# Side-chain requirements of a nanobody interface on a polyketide cyclase

The target is a polyketide cyclase from Pseudomonadota: MAKVEYSAVVDGGAERVWDVLKRFGKISQWHPAIPQSVIEDGQPDGLVGCIRRLTLQDGAILREQLLSIDAVNLQFSYRFVEAPLPVDNYVLTVRLIPLTGKDETVILWSATFDTREPDPAGQWTSTIESLIVGGHESLQVYLNQTATA

The starting binder is a 124-residue nanobody: QVQLVESGGGLVQPGGSLRLSCAASGFITRSFNRAWFRQAPGKEREGVSWLIGRGDIPTYVDSVKDRFTISRHNANNTVYLQMNMLKPEDTAIYYCAAAWPFSLLRDRDKADYWGQGTQVTVSS

This is the structural model for those sequences.
Amino acid sequence: MAKVEYSAVVDGGAERVWDVLKRFGKISQWHPAIPQSVIEDGQPDGLVGCIRRLTLQDGAILREQLLSIDAVNLQFSYRFVEAPLPVDNYVLTVRLIPLTGKDETVILWSATFDTREPDPAGQWTSTIESLIVGGHESLQVYLNQTATA
Amino acid sequence: QVQLVESGGGLVQPGGSLRLSCAASGFITRSFNRAWFRQAPGKEREGVSWLIGRGDIPTYVDSVKDRFTISRHNANNTVYLQMNMLKPEDTAIYYCAAAWPFSLLRDRDKADYWGQGTQVTVSS
């Protein structure tokens, strides 16, 4: 089992960051590598068990199922149902920690997964880290752009 | 806006060396995959070398393996291609490129952002 952990700050208050992230089916609104996102089968966005179907920039499909969402602890988790990567049992947990007295939030990203083939060079761990960090950075850009109101 | 800027191209004798640099704007972060491509006259653009993931895992096409080295300086996110033992067949316009994490893994000949290109000419 491989593991990726990443923690970093975004310039935005936790309520605002949570409002963006809790809209599970709306990731295409803030993530430029994901031009299309929809919740499958007409399910309510944010219902545990709902699946978001993502179309990536190159046309590949990524389907992710919401496993948990906790508005009190500002934490949610999801798994890959279908992914264009040779990994299995992928689970990502995202937790927000507000910084006291600041308009800033720490985001803790934690993923666990198995590689289908041996990965002695760490290629898939490095790739998953890049996906996670890229999402974090895209979120920061989005928060900056929408802060002008 | 310009996202990637190459430099370091020029004329060199066979057996010589050049070092290409690719400066990236702040939009192109460490999370992007980085690559060098080249296009010889009358040929299609082809990938030469890649840095995949935040671990900077280098790969190369066989024709440049052991002669070219791709690297990154983390402080400014500049990517280099050190080209040694240059041959006339290395003559091409060299492009640096960047891709979202999925893009180069699925199709190593696709990238999302491209530099302007820098000419490398290997001739007597």

The site centres on a helical stretch of the target from Gln123 to Ser138, bordered by loops bearing Pro32, Asp58 and Pro84. Initially, the binder's CDR1 lies near target Glu137, CDR2 meets Ser126 and Ser130, and CDR3 covers a hydrophobic patch of Leu56, Pro84, Leu85 and Leu131. Numbering is sequential along each chain, without an antibody scheme.

Every structure and binding effect described here is computed rather than measured. Each variant is made from, and compared with, the best design so far, termed the incumbent.

## 1. G55R

The G55R variant's predicted grip on the target is tighter than before. In CDR2, Gly55 offers only a backbone hydrogen bond to target Ser126. Arginine keeps it, lies against Thr125 and Ser126, and forms a salt bridge with Glu129. Pairing with this acid plausibly contributes to the gain, as may a new backbone bond from binder Ile52 to target Ser126. Although binder Ser31 loses its bond to target Glu137, G55R is carried forward.

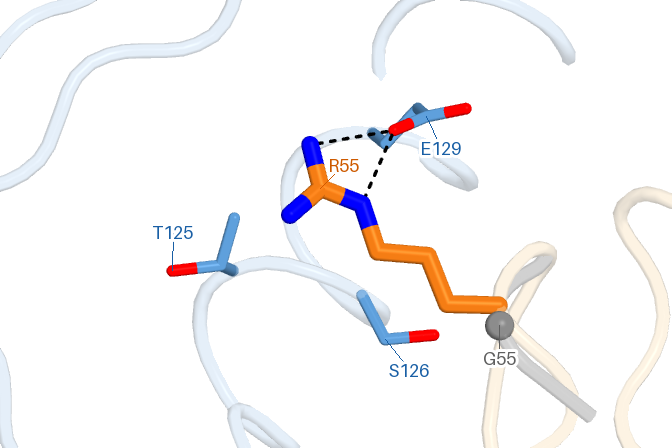
G55R beside target Thr125, Ser126 and Glu129, with the old side chain gray, the new one orange and target residues blue. Here and below, any dashes link polar atoms that lie close in one sampled model; the text follows the consensus of the predictions, so the two can differ.

## 2. R106Y

In the R106Y variant, predicted recognition of the target is poorer than in the incumbent. Arg106, in CDR3, forms a salt bridge with target Asp58 and rests against Pro84, whereas tyrosine only grazes Pro84. The charge pair appears to be lost without compensation, and arginine stays.

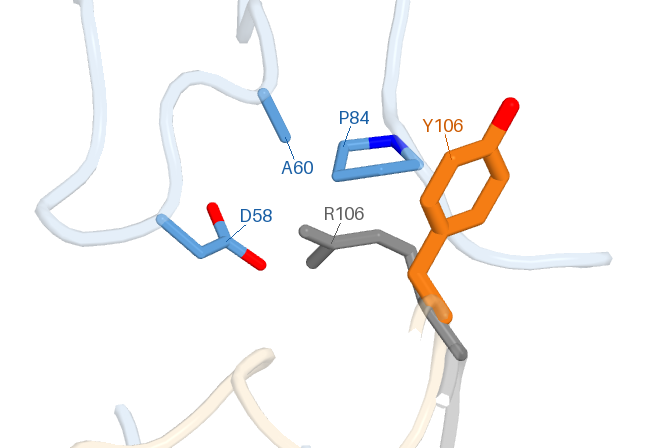
R106Y with target Asp58, Ala60 and Pro84.

## 3. T29N

Our model estimates that T29N leaves binding essentially unchanged. Thr29, in CDR1, contacts and hydrogen-bonds to target Glu137, which asparagine scarcely reaches. That bond therefore seems to contribute little, and the incumbent stands.

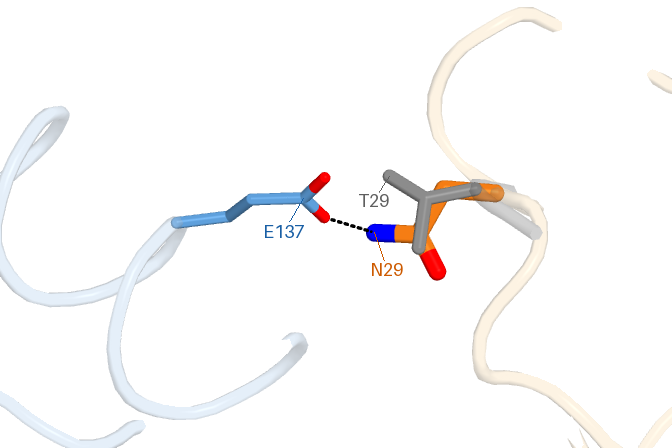
T29N with target Glu137.

## 4. N33S

The N33S variant, put simply, is predicted to bind far worse. Neither residue at this CDR1 position makes steady contact with the target. Binder Ile57 loses contact with target Ser126, but this hardly explains so large a decline. The variant is set aside.

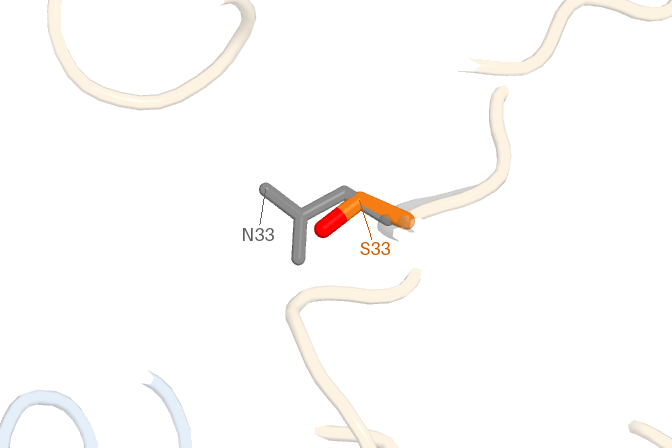
N33S, with no target residue near enough to draw.

## 5. S31N

S31N merits attention because it improves predicted binding. In the incumbent's CDR1, Ser31 touches target Ser130 and hydrogen-bonds to the Gly134 backbone. Asparagine lies against Ser130, Val133 and Gly134 and bonds to Glu137. Its longer amide side chain probably reaches the carboxylate more readily, and the edit is retained.

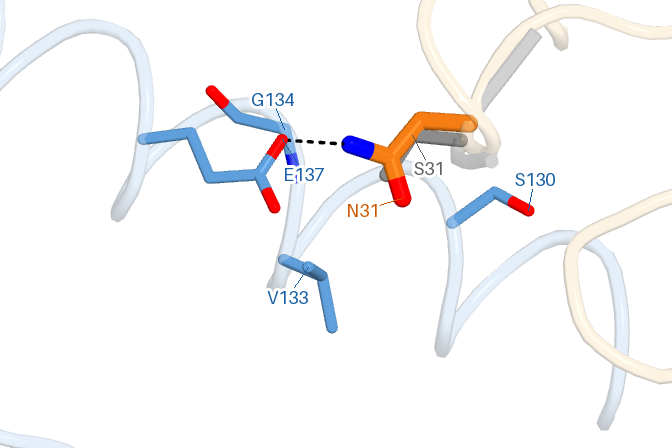
S31N with target Ser130, Val133, Gly134 and Glu137.

## 6. I52F, G53S and R54Y

The prediction for I52F, G53S and R54Y together is that binding falls sharply. The original CDR2 segment follows the target helix, with backbone hydrogen bonds from Ile52 to target Ser126 and from Arg54 to target Ser126 and Ser130. The variant cannot be placed reliably, so its contacts are unknown. Two aromatic rings and the loss of a glycine may disrupt this close fit, but no edit can be singled out. None is kept.

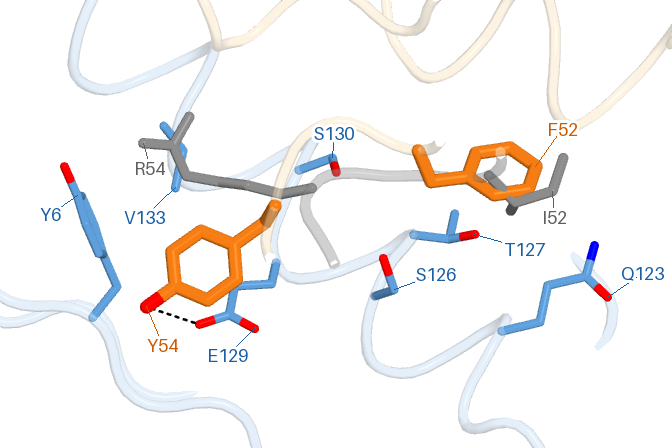
R54Y and I52F with target residues including Gln123, Ser126, Glu129, Ser130 and Val133.

## 7. D56E

The D56E variant's modelled hold on the target is looser than before. At this CDR2 position, aspartate and glutamate carry the same charge and both only brush target Ser126. The contacts do not explain the loss, and Asp56 remains.

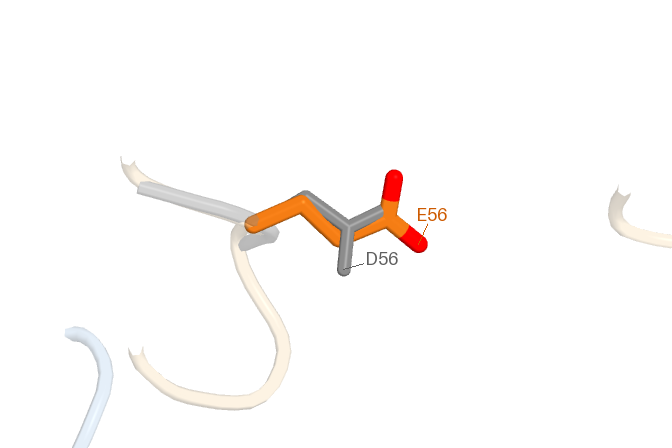
D56E, with no target residue close enough to show.

## 8. R54L

With R54L, predicted recognition is far poorer than in the incumbent. Leucine preserves arginine's contacts with target Glu129, Ser130 and Val133 and its backbone bonds to Ser126. However, the backbone bond to Ser130 disappears, as does the bond from binder Asn31 to target Glu137. Hydrophobic contact alone seems insufficient beside this acidic part of the helix, and Arg54 is kept.

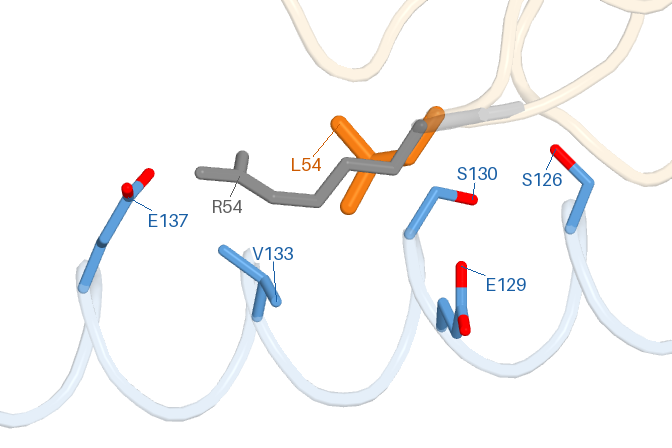
R54L with target Ser126, Glu129, Ser130, Val133 and Glu137.

## 9. S103G

Our model estimates that S103G strengthens binding. Ser103, in CDR3, makes marginal contact with target Asp58, and glycine has no steady partner. Binder Trp100 gains contact with target Gly134 and leaves Gln57, while CDR2 gives up some interactions. Glycine may let the loop settle differently, although the contacts offer no clear explanation. The edit joins the incumbent.

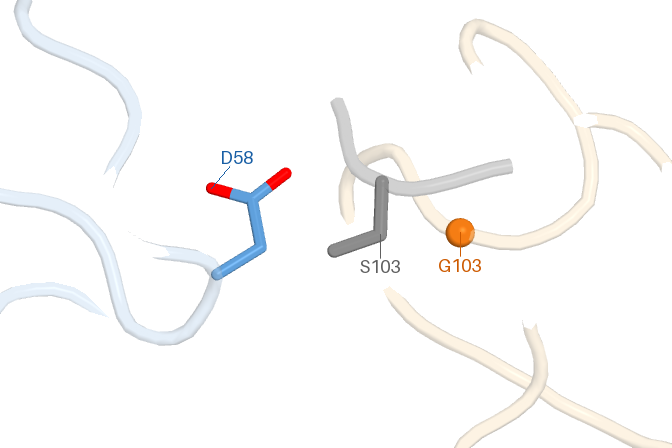
S103G with target Asp58.

## 10. R55Y

In short, the R55Y variant is expected to bind far worse. Tyrosine retains the backbone bond to target Ser126 and lies against Gly122, Thr125 and Ser126, but cannot reproduce arginine's salt bridge with Glu129. Binder Asn31 and Ile52 also lose their respective bonds to target Glu137 and Ser126. Aromatic bulk appears to be a poor substitute for charge here, and Arg55 stays.

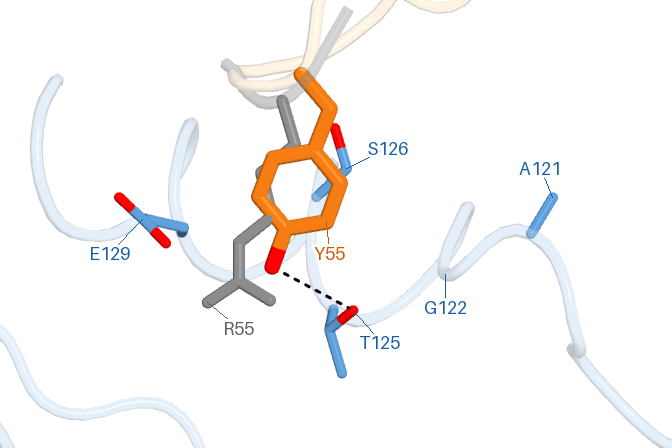
R55Y with target Ala121, Gly122, Thr125, Ser126 and Glu129.

## 11. R106Y

R106Y, now made alongside Asn31 and Gly103, is of interest because it leaves predicted binding about the same. The salt bridge to target Asp58 is again lost, but this time tyrosine hydrogen-bonds to the Pro84 backbone and sits against Pro84 and Trp124. These contacts plausibly supply the compensation missing in variant 2, suggesting that an edit's effect depends on its background. The incumbent keeps Arg106.

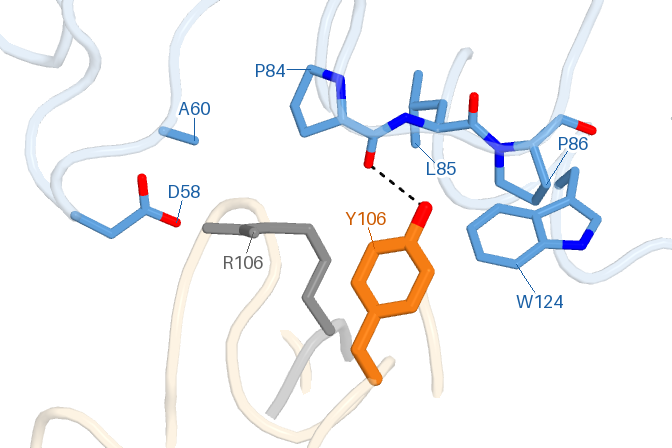
R106Y with target residues including Asp58, Pro84 and Trp124.

## 12. R55H

The R55H variant's predicted grip is far looser than before. Histidine maintains the backbone bond to target Ser126, but loses contact with Thr125 and replaces the Glu129 salt bridge with a hydrogen bond. Taken with glycine and tyrosine, this shorter, largely neutral residue suggests that the position needs both reach and positive charge. The edit is dropped.

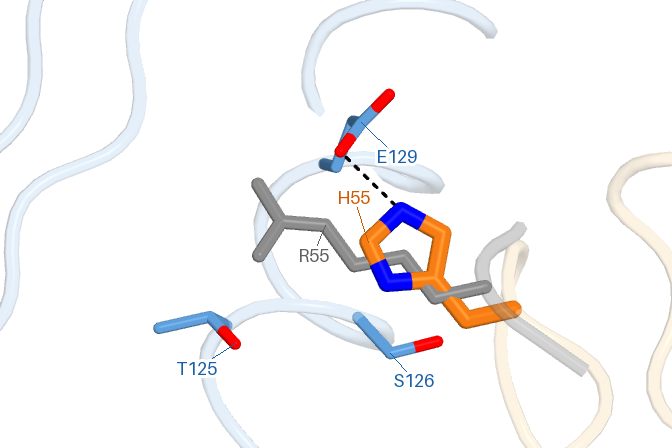
R55H with target Thr125, Ser126 and Glu129.

## 13. I57L, W100R and P101G

Our model estimates that I57L, W100R and P101G together greatly diminish binding. In CDR2, Leu57 keeps contact with target Gln123 and Ser126 but leaves Ala121 and Gly122. In CDR3, Trp100 covers target His31, Ala33 and Gly134, whereas arginine merely skims Ser138. Binder Pro101 rests on target Ala33 and Leu131, while glycine hardly reaches the latter. Losing both rings probably reduces buried surface, though the edits are not separated. None is adopted.

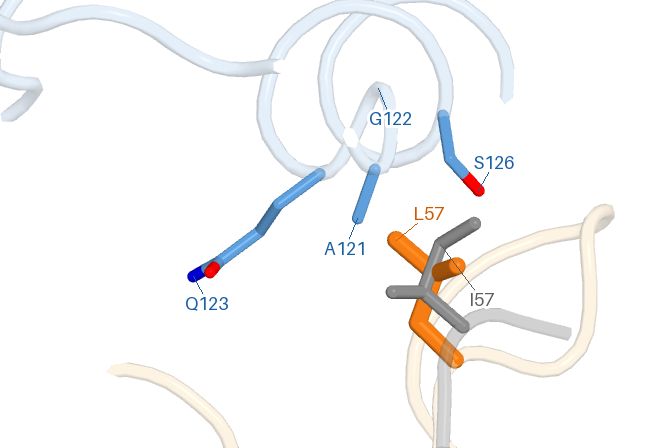
I57L with target Ala121, Gly122, Gln123 and Ser126.

## 14. N31F

For the N31F variant, the upshot is far weaker predicted binding. Asparagine contacts target Ser130 and Val133 and bonds to Glu137, while phenylalanine lies instead against target His31, Ala33 and Gly134. In CDR2, Arg54 also loses a salt bridge to target Glu129. The ring's new contacts apparently cannot replace the polar interactions, and Asn31 remains.

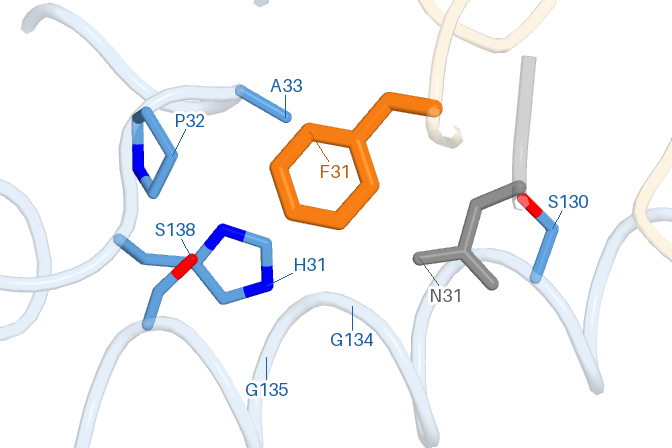
N31F with target residues including His31, Ala33, Ser130 and Gly134.

## 15. F32L, P58T and L105T

The combination of F32L, P58T and L105T is notable because it severely impairs predicted binding. Binder positions 32 in CDR1 and 58 in CDR2 have no steady target contact before or after. In CDR3, Leu105 lies against target Gln123, Trp124 and Thr127, contacts that threonine does not sustain. Either this loss or altered loop shape could be responsible, and the incumbent stands.

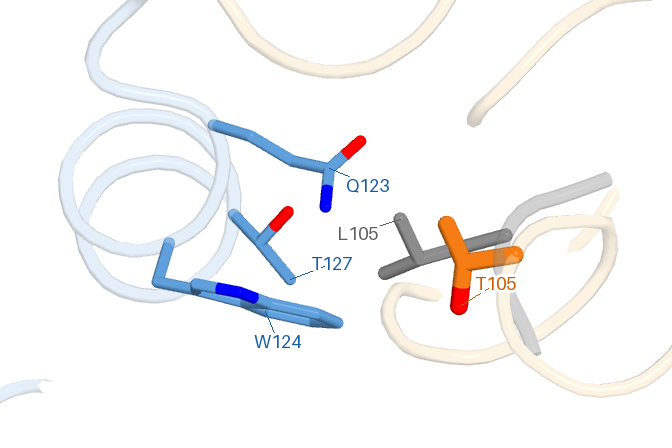
L105T with target Gln123, Trp124 and Thr127.

## 16. T29D, N33S and L105S

The prediction for T29D, N33S and L105S together is that binding rises. Ser105 gives up leucine's contact with target Gln123, but stays against Trp124 and Thr127 and adds a hydrogen bond to Thr127. Binder Asp29 puts a like charge near target Glu137, which threonine only grazed, and binder position 33 still has no steady contact.

The new hydrogen bond is a plausible contributor, but no variant isolates it. N33S alone was strongly unfavourable in an earlier background, so the joint gain does not show that each edit helps. All three are carried forward.

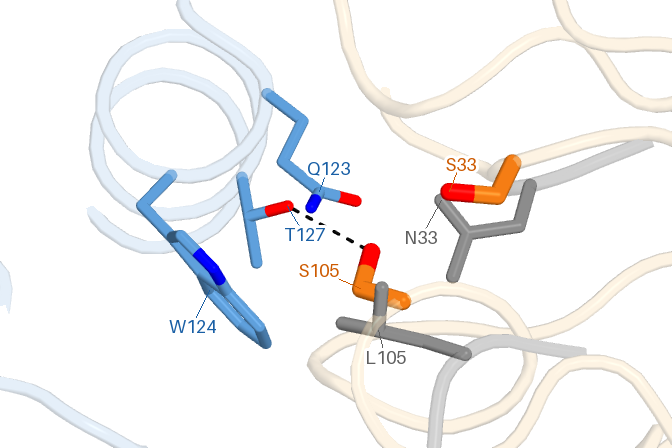
L105S and N33S with target Gln123, Trp124 and Thr127.

## 17. I28P, D29S and R106P

With I28P, D29S and R106P, the modelled grip is far looser than before. In CDR1, position 28 has no steady contact either way, and Ser29 replaces the like-charge approach to target Glu137 with a hydrogen bond. Pro106 loses arginine's contacts with target Asp58 and Pro84, although binder Arg108 takes over the salt bridge. Neighbouring Ser105 loses its contact with target Trp124 and its bond to Thr127. Either proline may distort its loop, but the individual effects are unresolved. The variant is set aside.

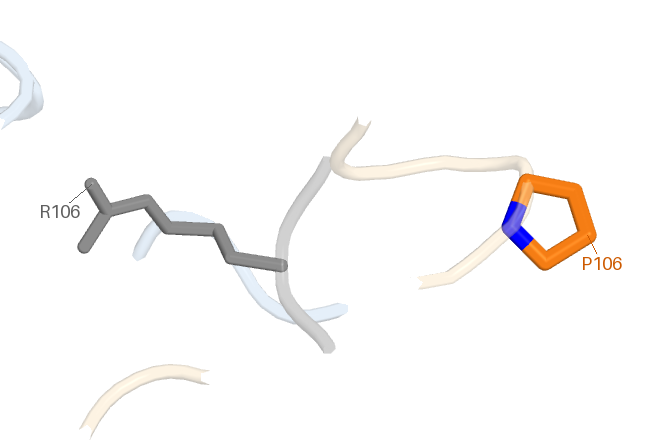
R106P, with the old binder laid onto the new pose and no target residue near enough to draw.

## 18. I28P, I52R and R55G

In the variant carrying I28P, I52R and R55G, predicted recognition is far poorer than in the incumbent. Binder Ile28 has no steady contact, but Ile52 engages target Gln123 and Ser126, and Arg55 pairs with target Glu129. No dependable arrangement of the new complex emerges. Reversing G55R probably contributes, although the other edits may also matter. None is retained.

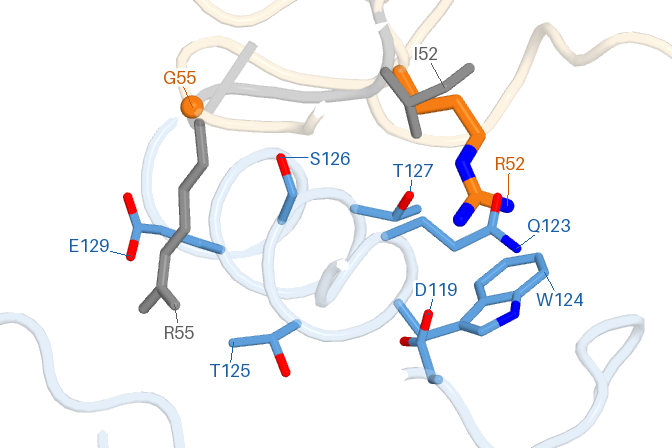
R55G and I52R, with the variant laid onto the earlier design's pose, beside target residues including Gln123, Thr125, Ser126 and Glu129.

## The final design and what the target favours

The best design is variant 16, which carries T29D, S31N, N33S, G55R, S103G and L105S. It is predicted to bind far better than the starting nanobody, and its interface is modelled with confidence.

Its sequence is: QVQLVESGGGLVQPGGSLRLSCAASGFIDRNFSRAWFRQAPGKEREGVSWLIGRRDIPTYVDSVKDRFTISRHNANNTVYLQMNMLKPEDTAIYYCAAAWPFGLSRDRDKADYWGQGTQVTVSS

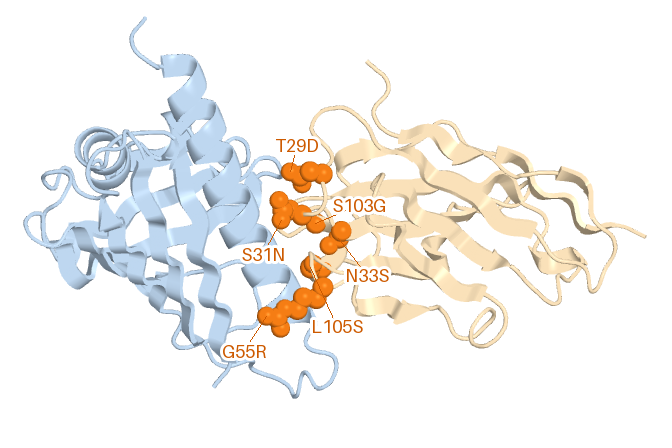
The final complex, with the target pale blue, the binder pale orange and side chains that differ from the start as orange spheres.

Along the target helix, the predictions favour long, positively charged side chains at binder positions 54 and 55, with Arg55 paired to target Glu129. The CDR2 backbone hydrogen-bonds to target Ser126, while binder Ile52 and Ile57 provide aliphatic contact around target Gln123. In CDR1, position 31 is best served by an amide that reaches target Glu137, whereas a hydrogen bond from position 29 appears dispensable.

In CDR3, the favoured designs keep the rings of Trp100 and Pro101 against target Ala33, and Phe102, which is never varied, on the hydrophobic patch. Glycine is preferred to serine at binder position 103. Ser105 bonds to target Thr127, although its support comes only from combined edits. Position 106 suits arginine paired with target Asp58, and tyrosine matches it only in the background where it finds other contacts.

The predictions argue against the uncharged replacements tried at binder positions 54 and 55, phenylalanine at 31 and glutamate at 56. They also disfavour combinations that put bulkier residues at 52, remove the rings at 100 and 101, or introduce prolines at 28 and 106. Positions with little direct contact, such as 33, still warrant caution, since editing them can shift predicted binding considerably.